# Swapping residues in a minibinder against a Cof hydrolase

A lone tryptophan sits in a loop at this binding site, alongside an alanine-rich helical patch. The target is a Cof subfamily protein of the haloacid dehalogenase superfamily from Dielma fastidiosa, and its partner is an 80-residue minibinder. All structures and binding changes here come from computational prediction rather than measurement.

Target: MKRPASLTLNRPRALFLDIDGTLYNKQSHSISDLTMYAIHELKNNGVQIILNTARSVQEAACLPASLIASANGLLLLSGSIIDLCGKRQITLIEPSALKQLLAYINEKQLSYRFVDADEHDYLTHDDETIKRGFIRNYNWVPDIKAYEQEALIQLLVFLDDPKQGNELNEIAPDLSYVKLPKVCEITPKGCDKGAALRKACELLEIDLSQAAAVGDGASDIPMFEAVYGIAMGNSEDSVKAKADFIAESITDDGFYKAVKRLNWIE

Starting binder: KLKVISKDKDFSEEEAKEIFKEAEKVAKEGEEELKKYDKGSTYIKIAKTQFKFLKKGIEDNEIFIQLFNNFKETLKILKS

Each design is built on the best so far, called the parent.

## I77W

Binder I77, in helix 3, rests against target A65 and A69. Is I77W neutral for predicted binding?

No, it is beneficial, and this design becomes the parent. W77 touches target S66 and A69, while several contacts shift elsewhere. The broader ring may cover these small residues better in this setting.

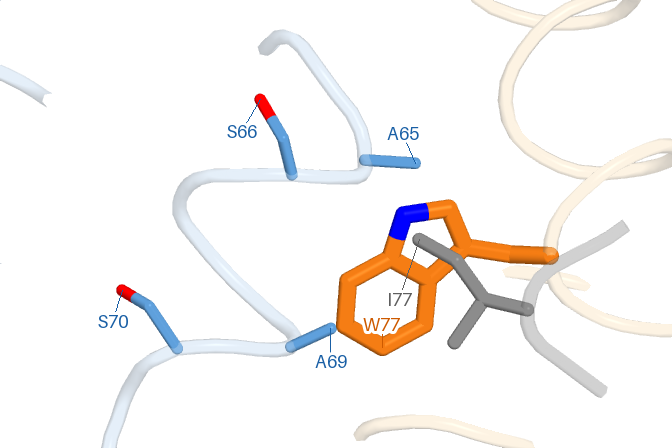
I77W beside target A65, S66 and A69, with the old side chain gray, the new one orange and target residues blue. Dashes in these pictures mark polar contacts in a single prediction; only those that persist from model to model count as bonds in the text.

## I46R

Binder I46, in helix 2, nestles against target A60, A61 and I68. Which is predicted to bind more strongly, I46R or the parent?

The parent, by far. R46 hydrogen-bonds to the target backbone at A60, A61 and L63, but that probably cannot repay the cost of burying a charge in a nonpolar patch.

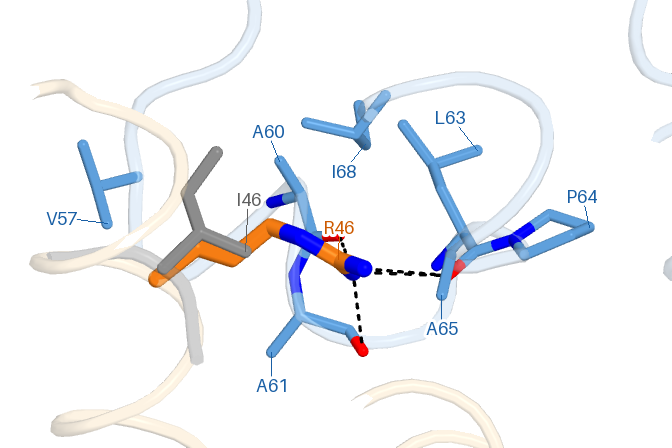
I46R among target A60, A61, L63 and I68.

## F53Y

Binder F53, in helix 2, meets target Q58, A61 and the tryptophan, W140. Does F53Y weaken or strengthen the modelled grip?

It weakens it. Y53 hydrogen-bonds to target W140 and the Q58 backbone but loses the packing against Q58 and A61. Accommodating the hydroxyl may pull the ring out of a snug fit.

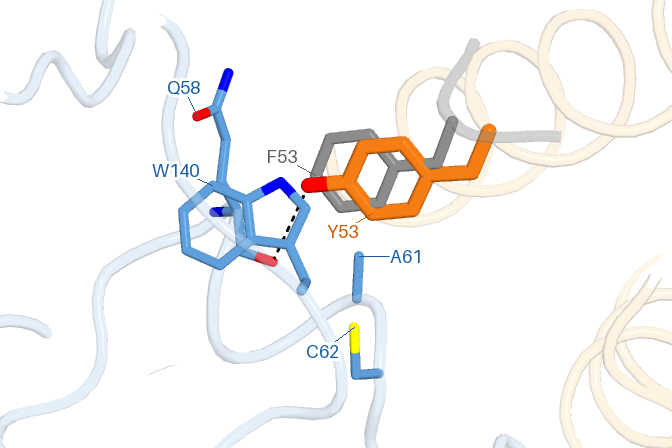
F53Y near target Q58, A61 and W140.

## K45Q+T74Y

Binder K45, in helix 2, lies against the like-charged target R88, while T74, in helix 3, only grazes target A65. Does K45Q+T74Y push predicted affinity up or down?

Down. Q45 hardly reaches the target, and Y74 leans on target A65 and I68. Removing a charge and adding a ring do not pay off together, though neither swap can be blamed alone.

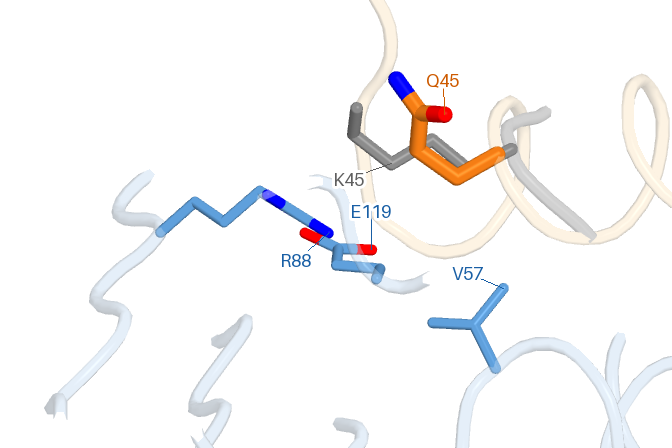
K45Q near target V57, R88 and E119.

## T42K+N70M

Binder T42, in helix 2, touches target L74 and hydrogen-bonds to D83 and R88. Binder N70, in helix 3, contacts target P64. Is T42K+N70M neutral for computed binding?

No, it is very detrimental. K42 lies along target N72, G73 and L74 without threonine's hydrogen bonds, and M70 meets target C62, L63 and P64. The lost bonds are a plausible cause, but this design cannot separate the swaps.

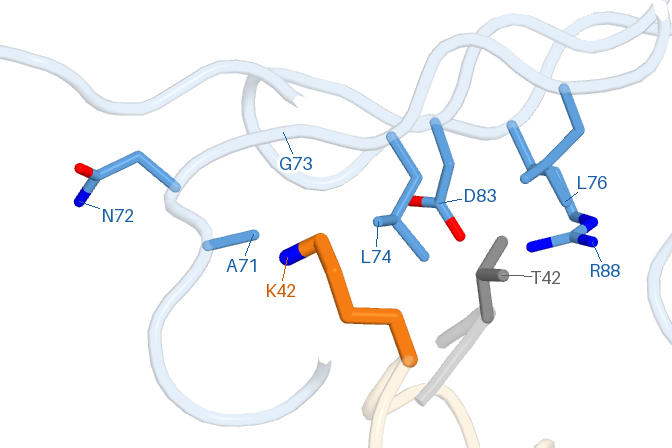
T42K among target N72, L74, D83 and R88.

## T42Y

T42Y replaces the same threonine, the partner of target D83 and R88, on its own. How does it rank against the parent in predicted binding?

The parent appears much stronger. Y42 keeps its backbone bond to target D83 and gains a bond to the A71 backbone, but the side-chain bonds to D83 and R88 vanish. This spot seems to need threonine's compact shape and close-set hydroxyl.

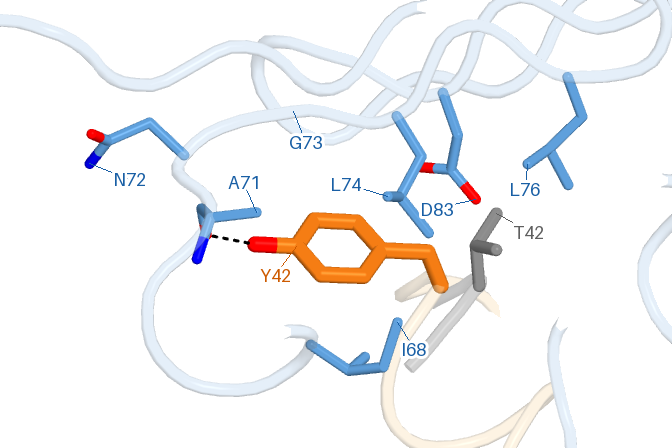
T42Y among target A71, N72, L74 and D83.

## N70M

Binder N70 touches only target P64 in the parent. Does N70M alone loosen or tighten the expected grip?

Neither, and the parent stays. M70 spreads over target Y24, C62, L63 and P64 without evident benefit. This points to T42K as the main source of the earlier pair's loss.

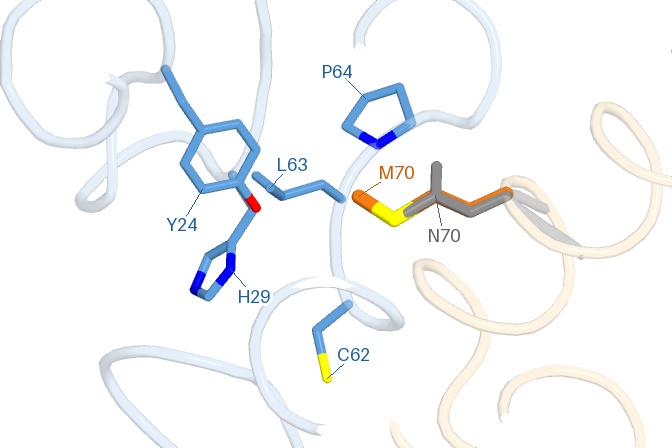
N70M beside target Y24, C62, L63 and P64.

## Q66V+N70D

In helix 3, binder Q66 brushes target H29 and N139, and N70 sits against target P64. Which way does Q66V+N70D move predicted affinity?

Down. Both new side chains make scant contact, and binder L67 loses touch with target N139. An unpartnered charge or the loss of glutamine's amide could be responsible.

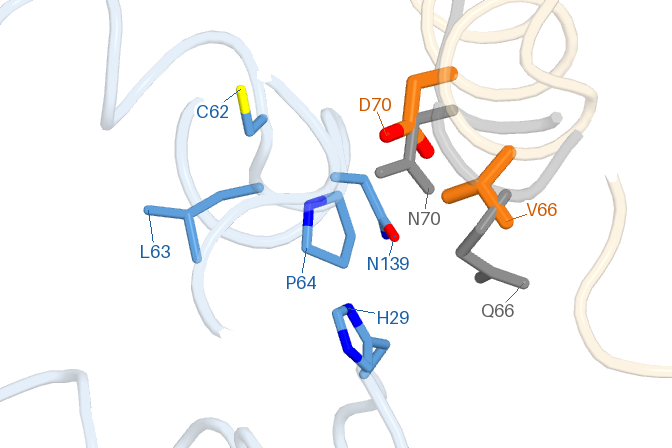
Q66V+N70D near target H29, P64 and N139.

## K7R

Binder K7, in a loop, hydrogen-bonds to the backbone of target Q27. Is K7R neutral as far as modelled binding goes?

Yes, so the parent is retained. R7 lies against target H29 and hydrogen-bonds to H29 and N139, perhaps an even trade for the old bond.

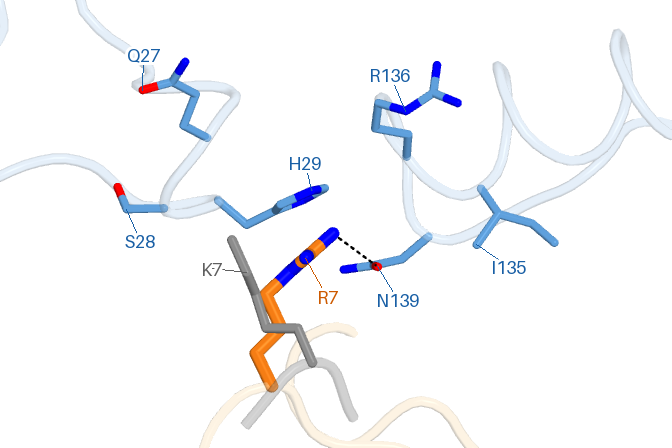
K7R near target Q27, H29 and N139.

## L67H

Binder L67, in helix 3, contacts target C62 and N139. Which is predicted to bind more tightly, L67H or the parent?

L67H, which becomes the parent, carrying I77W along. H67 stays against target N139 and hydrogen-bonds to the Y138 backbone. Binder Q66 also gains bonds to target N139 and the C62 backbone. A polar ring likely suits this stretch of backbone better than leucine, whose side chain cannot hydrogen-bond.

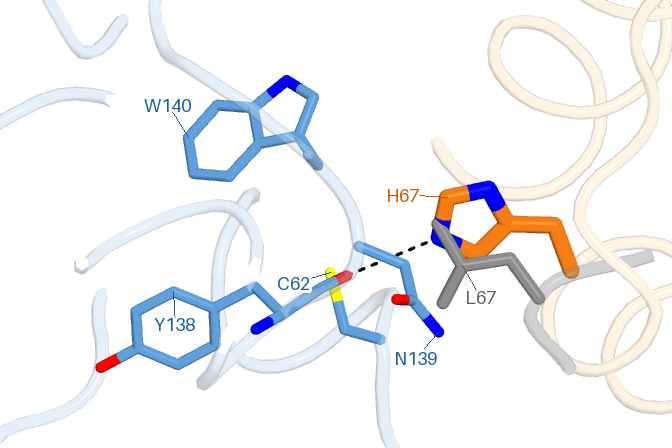
L67H beside target C62, Y138 and N139.

## K7R+W77I

Binder K7 now touches target H29 as well as bonding to the Q27 backbone, and binder W77 rests on target A69. Does K7R+W77I weaken or strengthen the computed grip?

It strengthens it, and both swaps are kept. R7 hydrogen-bonds to target H29, N139 and the R136 backbone, while the restored I77 only skims target A69. Since K7R was neutral earlier and W77 was favored, H67 may have changed what suits these positions. Neither swap can take sole credit.

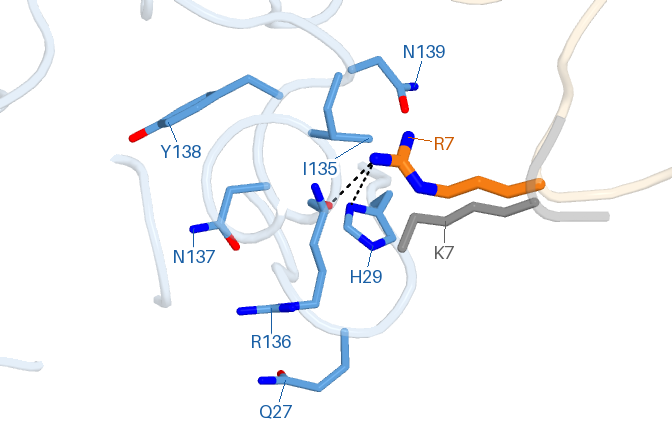
K7R near target H29, R136 and N139.

## Y43M

Binder Y43, in helix 2, covers target I68 and A69. Does Y43M raise or lower expected affinity?

It lowers it, despite new hydrogen bonds elsewhere. M43 keeps only target I68, and binder T42 loses target L76. A flexible chain probably fills this space less well than a flat ring.

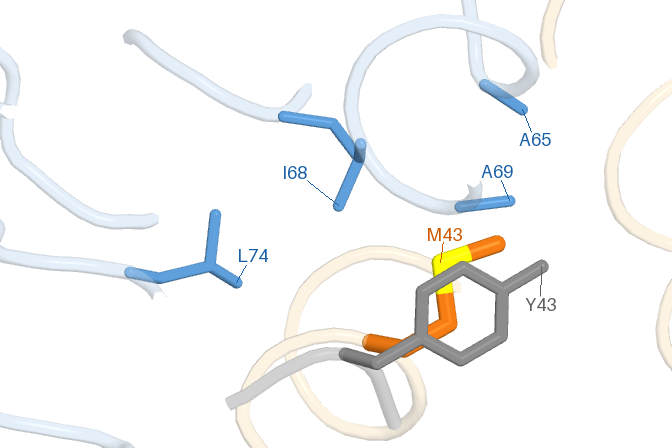
Y43M beside target I68, A69 and L74.

## K45I

In this parent, binder K45 lies along target R88 and forms a salt bridge with target E119. Is K45I neutral for predicted binding?

No, it is detrimental. I45 still touches R88 but cannot pair with E119. Lysine's reach and its attraction to that glutamate seem to outweigh repulsion from the arginine, which also fits the K45Q+T74Y result.

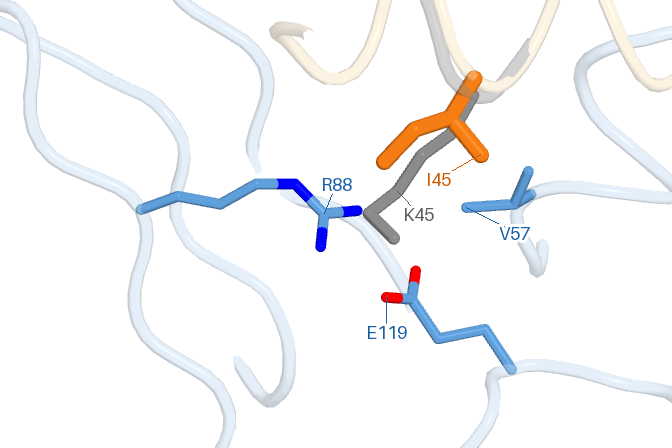
K45I near target V57, R88 and E119.

## H67R

Binder H67 touches target C62 and N139 and bonds to the backbone of Y138 and N139. Which has the stronger modelled binding, H67R or the parent?

The parent. R67 retains only the N139 backbone bond, and binder R7 loses its hold on target H29 and R136. Arginine may be too long here, or may repel R7.

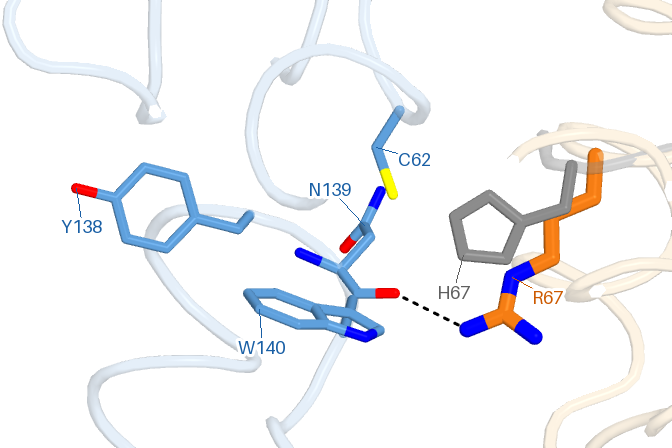
H67R beside target C62, Y138, N139 and W140.

## K7R+L67H, the overall best

The best design differs from the start by K7R+L67H, with position 77 back to isoleucine. Its predicted binding is far better than the start's, and its interface is modelled with confidence.

Final binder: KLKVISRDKDFSEEEAKEIFKEAEKVAKEGEEELKKYDKGSTYIKIAKTQFKFLKKGIEDNEIFIQHFNNFKETLKILKS

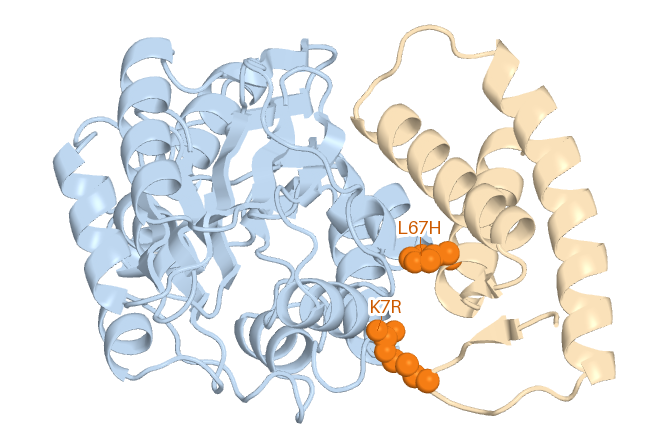
The final complex, with the target pale blue, the binder pale orange and the K7R and L67H side chains as orange spheres.

What does this target want from a binder? Along binder helix 2, the predictions favor a small hydroxyl-bearing residue at 42 for target D83 and R88, an aromatic ring at 43, and lysine at 45 for target E119. They also favor nonpolar side chains over the alanine-rich patch: isoleucine at 46, and phenylalanine at 53 beside target W140.

Around target N139, they favor hydrogen bonding from binder H67 and Q66, with R7 fitting in alongside H67 and I77. Binder position 70 tolerates methionine, and the preference at 77 appears to depend on context.

The predictions argue against bulk at 42, charge at 46, a hydroxyl at 53 and arginine at 67. New hydrogen bonds are no guarantee of better predicted binding when they come with buried charge or lost packing.